Designing a minibinder against bacterial single-stranded DNA-binding protein

A tryptophan on one of the target's strands is the most distinctive residue of this site, which also includes arginines, valines and a phenylalanine. The target is bacterial single-stranded DNA-binding protein, and the binder is a helical miniprotein of 73 residues. Nothing here is measured in a laboratory: all structures and outcomes are computed.

Target sequence: MMGVNKVILIGNLGRDPEMRYTPDRVAVCNFSLATGERRKDPSGNWVDHTEWHRIVTFNKTAEFCNSYLKKGRQVYVEGKIRTNKWQDKEGRDRYTTEIVANTIQFVGTKETANAATDAPVQTQAAAGNEVLESLQSADSLEEPSPVETSFDEDDIPF

Starting binder: DFYREAMAYYSAWMILSELGPEDPREKAMEEELLDAARSPAEFRRVIEKWRRTFPEYARFLDQLWSQYASFFQ

In silico complex, binder last:
């Protein structure tokens, strides 16, 4: 068929994953993932916005998620998006959008390297600029970690 | 295919999670339906059983069936 259905996310888990096995012993795991951005509101002020995503995965990837991911963990996700329409008990239309993930990898450094994916994330940077940032004793600075994101389960809309 | 059945299971799991955890009838319904979810024929039979047993859930069960069955068209 024509078209591309591809989703790529980097974000943080909103709660621990949930996993079940189907009667045919297929592992099914789901979790919520937060991605953040800054937006300008109509008044011109910058505000933070968090988008929440439903992630589902299967088989070995599901077992990996259930065994190694926890609330707050940062992951890279690739998959495809799908939306289901159904009616709830009151007869109202509901639309559920989810990402069926085929790739999930750690991002960042929590150093239990045995489950670690590849080395620390390489980032595509403009060639040649990195030297400037490490000029002085950049190592004596705390690593330039972004603000750690943490979420209450009450912040998850689903 | 292989993911079709797992997706159908997941869909049912998510919809059934709207049932209250404290009602013994709803717990029994959820457990039996999830156990039946590997086969459309078995899932349909269990849907019809509960639909007759608890008519107040008929609309919910019809929607659950519709979502589940869509993976087996």
């Amino acid at each position: 068929m024509m078209g591309v259905n591809k989703v790529i996310l980097i974000g943080n888990l909103g709660r621990d994953p949930e996993m079940r096995y189907t009667p045919d012993r297929v592992a099914v795991c789901n979790f919520s993932l937060a991605t953040g951005e800054r937006r300008k509101d109509p008044s011109g002020n910058w505000v933070d916005h968090t988008e929440w995503h439903r992630i589902v995965t299967f088989n070995k990837t599901a077992e990996f998620c259930n065994s190694y991911l926890k609330k707050g963990r940062q992951v890279y996700v690739e998959g495809k998006i799908r939306t289901n329409k159904w009616q709830d008990k009151e007869g109202r239309d509901r639309y559920t959008t989810e990402i069926v993930a085929n790739t999930i990898q750690f991002v960042g450094t929590k150093e239990t390297a045995n489950a670690a994916t590849d080395a620390p994330v390489q980032t595509q940077a403009a060639a040649g600029n990195e030297v400037l940032e490490s000029l002085q004793s950049a190592d004596s600075l705390e690593e330039p970690s972004p603000v750690e994101t943490s979420f209450d389960e009450d912040d998850i809309p689903f | 295919d292989f993911y079709r059945e797992a997706m159908a299971y997941y869909s049912a799991w998510m919809i059934l999670s709207e049932l209250g955890p404290e009602d013994p009838r709803e717990k029994a319904m959820e457990e039996e339906l999830l156990d039946a979810a590997r086969s459309p024929a078995e899932f349909r039979r269990v849907i019809e059983k509960w639909r007759r047993t608890f008519p107040e859930y008929a609309r919910f069960l019809d929607q659950l069936w519709s979502q589940y069955a869509s993976f087996f068209q």

Each trial alters the template, meaning the best design so far, and is compared with it. Target residues are identified as such, and all others belong to the binder.

Trial 1. Problem: Could M7E boost predicted binding to the target? Solution: No, predicted binding falls sharply. Met7, in helix 1, packs against target Phe58, Arg82 and Val100. Glutamate keeps the phenylalanine contact and forms a salt bridge with the arginine, but loses the valine. A charge probably suits this largely nonpolar patch poorly, even with a partner nearby. Met7 stays.

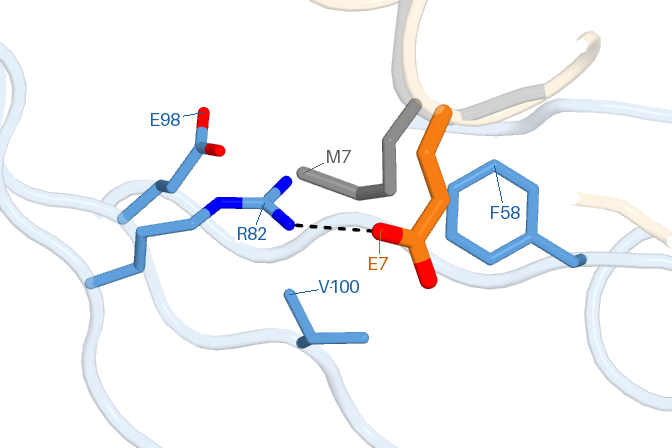
M7E beside target Phe58, Arg82, Glu98 and Val100, with the old side chain gray, the new one orange and target residues blue. Each close-up shows one of several predicted models, with close polar atoms joined by dashes; some don't hold up in repeat predictions, and the text doesn't count them.

Trial 2. Problem: Does P40L strengthen or weaken the complex? Solution: It strengthens the modelled complex and enters the template. Neither proline nor leucine at this helix 3 position touches the target steadily, so contacts do not explain the gain. Leucine may simply support the helix better.

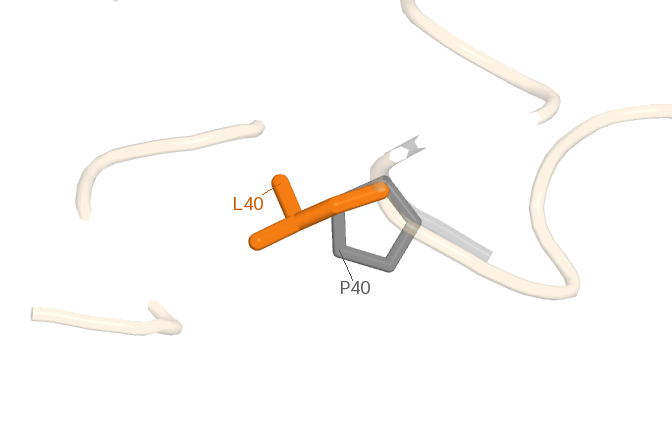
P40L, with no target residue close enough to be drawn.

Trial 3. Problem: How does binding shift, if at all, with I15L? Solution: Predicted binding hardly shifts, and Ile15 stays. Both side chains pack from helix 1 against target Trp86. Nearby contacts rearrange, but the indole ring appears to accept either of these similarly sized hydrocarbons.

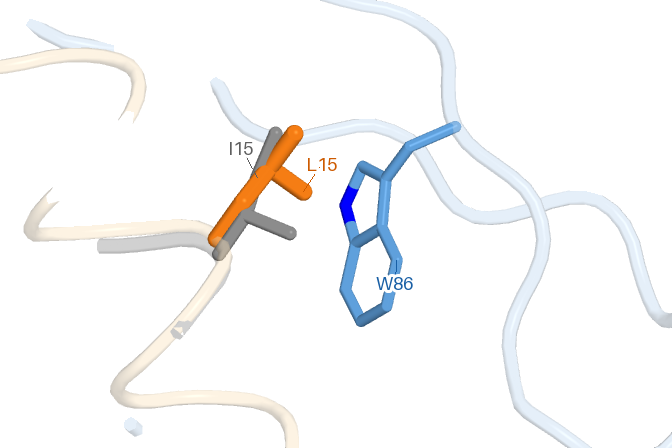
I15L beside target Trp86.

Trial 4. Problem: Could L34Q raise modelled affinity for the target? Solution: No, expected affinity drops steeply. Leu34, in helix 2, packs against target Arg20, while glutamine finds no steady partner. Trp13 also loses target Met19 and Val28, suggesting that the leucine helps support the neighboring binding surface. The template keeps it.

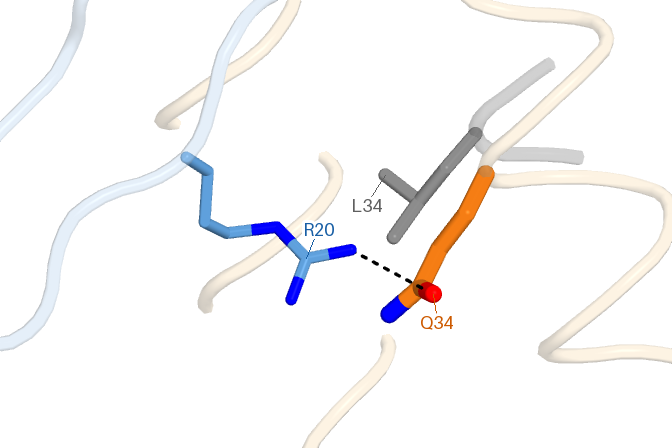
L34Q near target Arg20.

Trial 5. Problem: Do Y3Q and Q63S together strengthen or weaken the complex? Solution: They strengthen it in the prediction, and both are carried forward. In the N-terminal loop, Tyr3 packs on target Phe58, which glutamine only grazes. In helix 4, Ser63 keeps the glutamine's packing and backbone hydrogen bond with target Gln87 and adds target Trp86. Leu19 and Tyr57 gain target Lys89, and Phe60 gains target Asp88. A smaller residue may let helix 4 sit closer, but neither substitution can be credited alone.

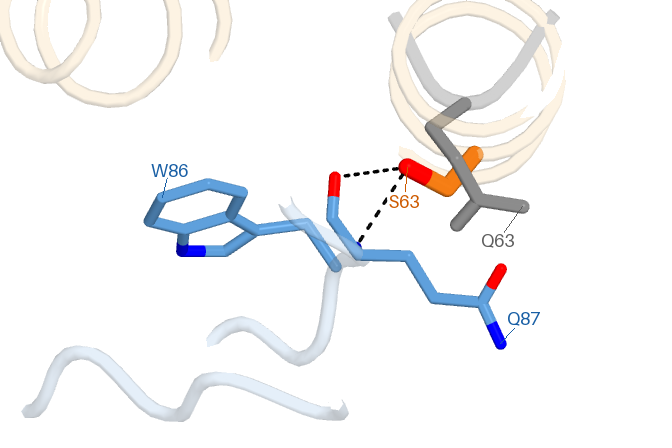
Q63S beside target Trp86 and Gln87.

Trial 6. Problem: Which way, if any, does E5R move binding? Solution: Computed binding stays about level, so Glu5 remains. This helix 1 glutamate lies near the like-charged target Asp24, and arginine turns that encounter into a salt bridge. Water may screen the charges enough that the pairing matters little.

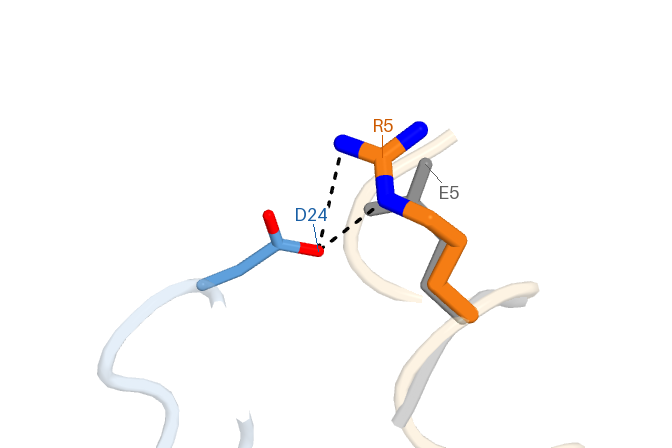
E5R beside target Asp24.

Trial 7. Problem: Could M14W boost computed binding? Solution: No, it is predicted to reduce binding, and Met14 is kept. The helix 1 methionine only brushes target Asn30. Tryptophan reaches target Arg54 and Thr96, but Met7 loses target Arg82. The bulky ring may disturb the seating of the helix, outweighing its new contacts.

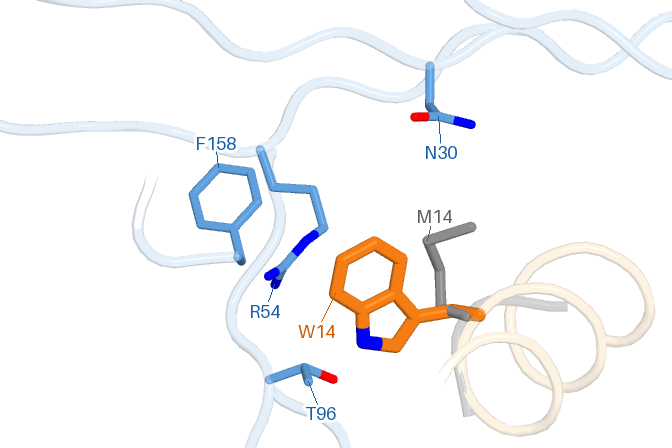
M14W with target Asn30, Arg54, Thr96 and Phe158.

Trial 8. Problem: Does F60Y tighten or loosen the complex? Solution: It does neither in the prediction, leaving Phe60 in place. Both rings pack from helix 4 against target Trp86, Asp88 and Lys89. The added hydroxyl finds no hydrogen bond to the target and seems merely tolerated.

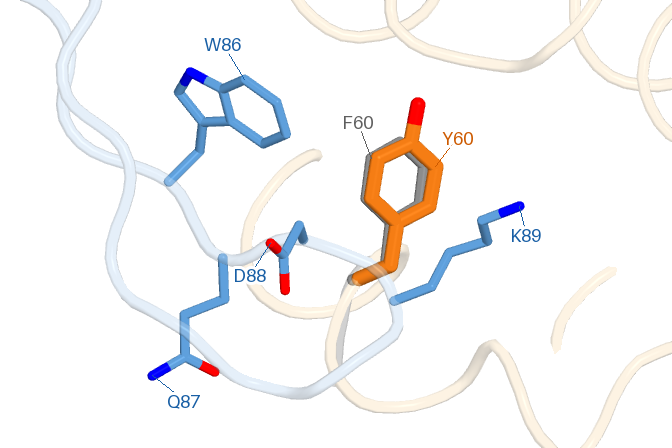
F60Y with target Trp86, Gln87, Asp88 and Lys89.

Trial 9. Problem: How does binding respond to R38F? Solution: Predicted binding shifts far downward, so Arg38 stays. Either residue packs from this loop against target Pro23, so the direct contact does not explain the loss. Elsewhere, Glu18 loses its salt bridge to target Arg94, and Glu30 its bridge to target Arg20. The ring may unsettle the loop or the binder's placement.

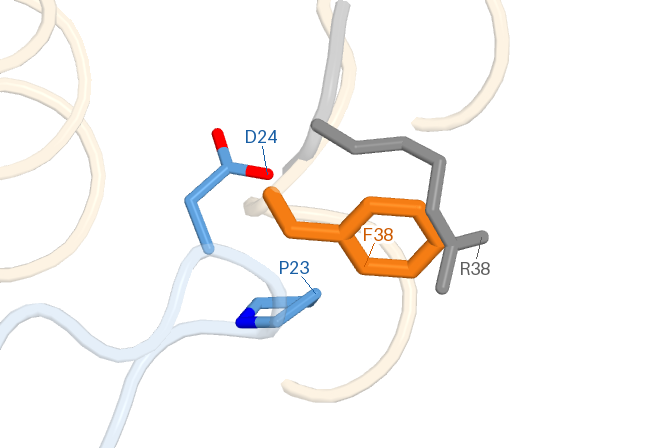
R38F near target Pro23 and Asp24.

Trial 10. Problem: Could E26W improve predicted affinity? Solution: No, affinity is expected to stay about level, and Glu26 is retained. This helix 2 glutamate forms a salt bridge with target Lys89, whereas tryptophan makes no lasting contact. The bridge appears dispensable, although new contacts, including Leu19 with target Trp86, may compensate.

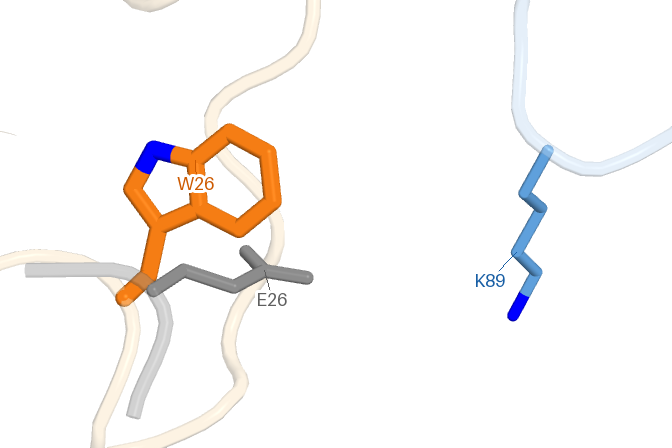
E26W near target Lys89.

Trial 11. Problem: Do D35P and F71E together strengthen or weaken the complex? Solution: They do neither in the model, and the template is unchanged. Position 35, in helix 2, only skims target Pro23 with either residue. In helix 4, Glu71 replaces the phenylalanine's packing on target Arg82 with a salt bridge. Arginine can partner either a ring or an acid, so this may be an even trade, though the substitutions could also offset each other.

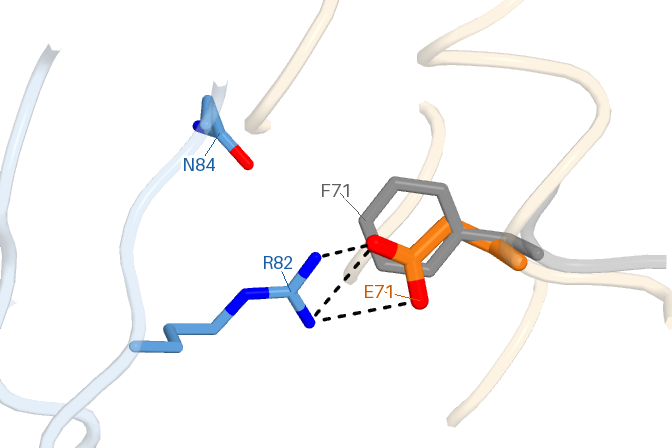
F71E near target Arg82 and Asn84.

Trial 12. Problem: How does binding shift, if at all, with Q67V? Solution: Predicted binding shifts upward, and Val67 joins the template. Gln67, in helix 4, hydrogen-bonds to target Asn84 and the backbone of target Lys85. Valine gives up those bonds but still packs on the asparagine, which now hydrogen-bonds to Ser11. A compact nonpolar side chain may fit better and leave room for the serine's bond.

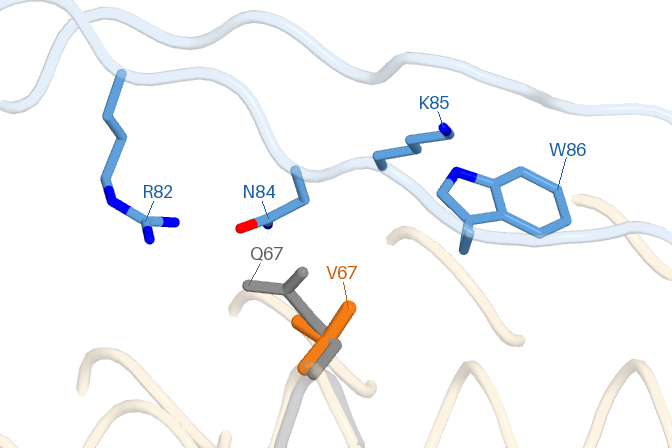
Q67V with target Arg82, Asn84, Lys85 and Trp86.

Trial 13. Problem: Could M7F with F60N boost predicted binding? Solution: No, modelled binding is far weaker, and neither is kept. Phe7 retains target Phe58 and Val100 but loses target Arg82. Asn60 trades ring packing on target Trp86 and Asp88 for hydrogen bonds to the backbone of target Gln87 and Asp88. Salt bridges from Glu18 and Glu30 also disappear. Lost packing is a plausible cause, but the two effects cannot be separated.

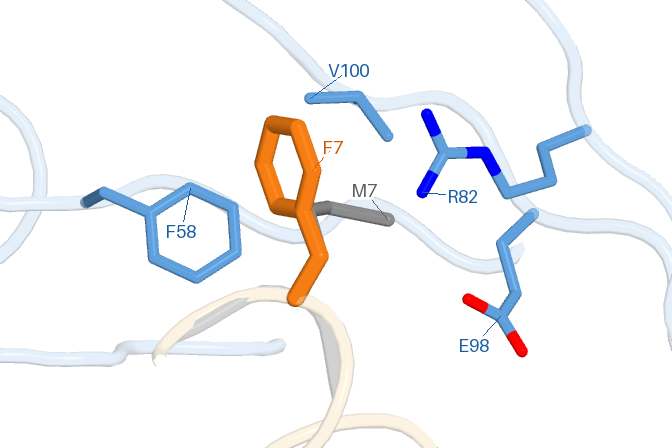
M7F with target Phe58, Arg82, Glu98 and Val100.

Trial 14. Problem: Does E5D strengthen or weaken the complex? Solution: It does neither in the prediction, so Glu5 stays. The shorter acid still places a negative charge near target Asp24. As the earlier arginine suggested, this position seems to have little influence.

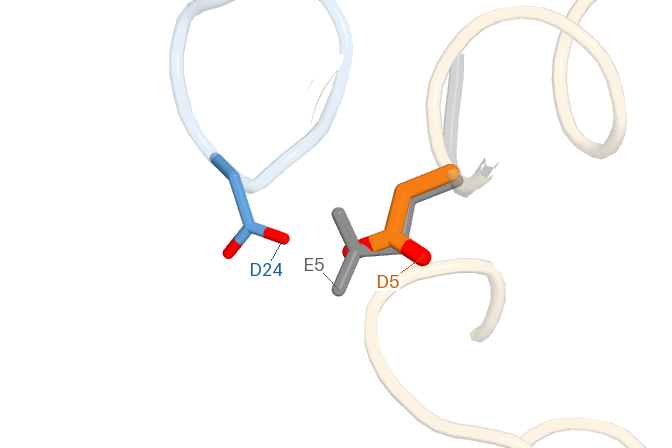
E5D beside target Asp24.

Trial 15. Problem: What happens to binding with L19A and F71Y together? Solution: Expected binding is about the same, and neither is adopted. In helix 1, Leu19 has only a glancing contact with target Lys89, while alanine packs on target Trp86. Tyr71 keeps the ring contact with target Arg82 and adds a hydrogen bond. Glu30 loses its bridge to target Arg20, so gains and losses may cancel.

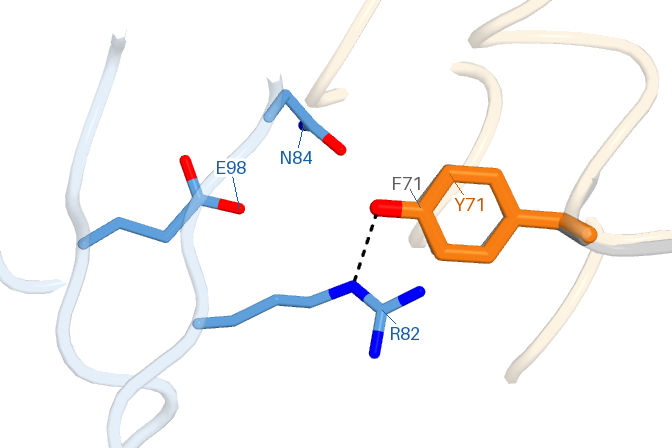
F71Y with target Arg82, Asn84 and Glu98.

Trial 16. Problem: Could S63N raise expected affinity? Solution: No, computed affinity falls, and Ser63 stays. Asparagine preserves the packing on target Trp86 and Gln87 and the backbone hydrogen bond. However, Ala6 loses target Val26, Glu18 loses target Arg54, and Tyr57 loses target Lys89. Despite some gains elsewhere, the larger side chain may nudge the binder into a poorer fit.

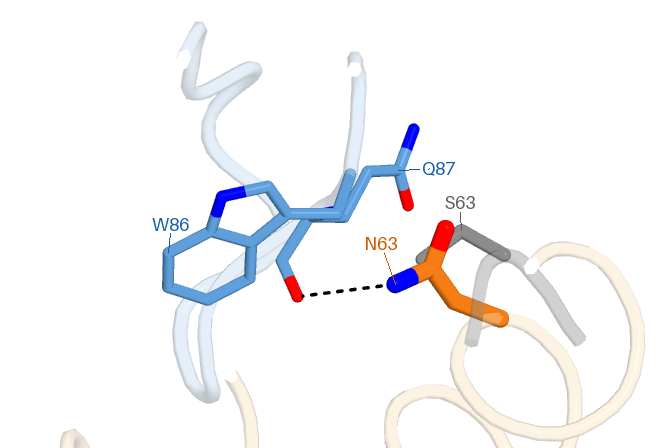
S63N beside target Trp86 and Gln87.

Trial 17. Problem: Does E5R strengthen or weaken the complex now that the template carries Val67? Solution: It again does neither in the model, and Glu5 remains. Arginine forms the same salt bridge with target Asp24, with no other contacts changing. Relieving this charge repulsion appears to be worth little.

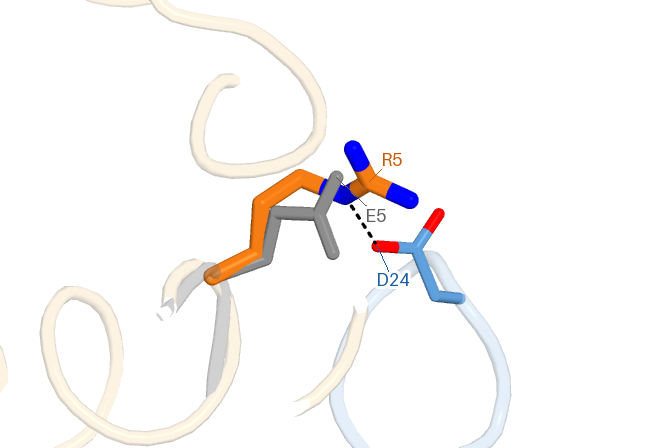
E5R near target Asp24.

Trial 18. Problem: How does binding shift, if at all, with F2R? Solution: Predicted binding barely moves, so Phe2 stays. In this template the phenylalanine has no steady target contact. Arginine packs on target Val26 and hydrogen-bonds to the backbone of target Asp24, but contacts from the N-terminal loop may be too mobile to add much.

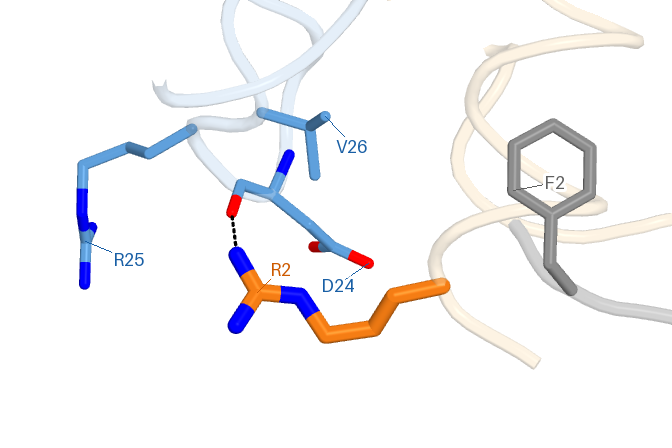
F2R with target Asp24, Arg25 and Val26, the old binder overlaid on the new pose.

The best design overall is the template from trial 12, carrying Y3Q, P40L, Q63S and Q67V. It is predicted to bind far better than the starting design, and its interface is modelled with confidence.

Final binder: DFQREAMAYYSAWMILSELGPEDPREKAMEEELLDAARSLAEFRRVIEKWRRTFPEYARFLDSLWSVYASFFQ

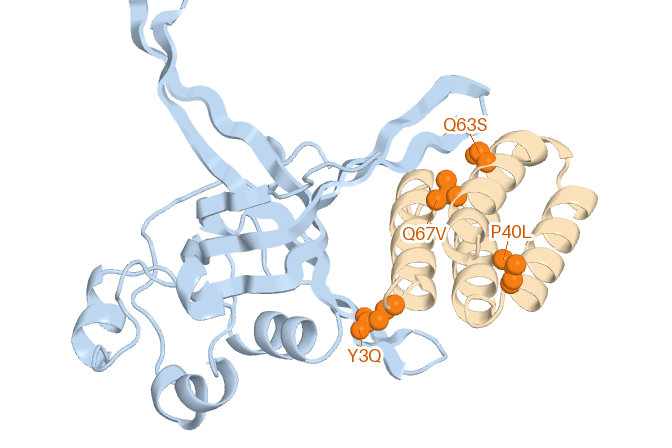
The whole final complex, with the target pale blue, the binder pale orange and side chains that differ from the start as orange spheres.

The predictions favor a binder that lays nonpolar and aromatic side chains from helix 1 across the target's strands. Ala6 and Met7 cover target Phe58, with methionine, rather than an acid, also reaching target Val100. Tyr9, Tyr10 and Trp13 extend this surface over target Pro23, Val28 and Arg20, though they are never varied here.

Around target Trp86, the predictions favor isoleucine or leucine at 15, an aromatic ring at 60 and a small serine at 63, with valine at 67 against target Asn84. Leu34, Arg38 and Leu40 are worth keeping, although their roles may be indirect. Glu18 and Glu30 pair with target arginines, and some of these bridges vanish in several of the weakest predictions.

The changes to avoid are a negative charge at 7, tryptophan at 14, glutamine at 34, phenylalanine at 38, asparagine at 63 and the combination of M7F with F60N. New salt bridges or hydrogen bonds at positions 2, 5 and 71 bring no clear predicted gain in the variants tried. Against this target, the predictions appear to reward close fit more than added polar contacts.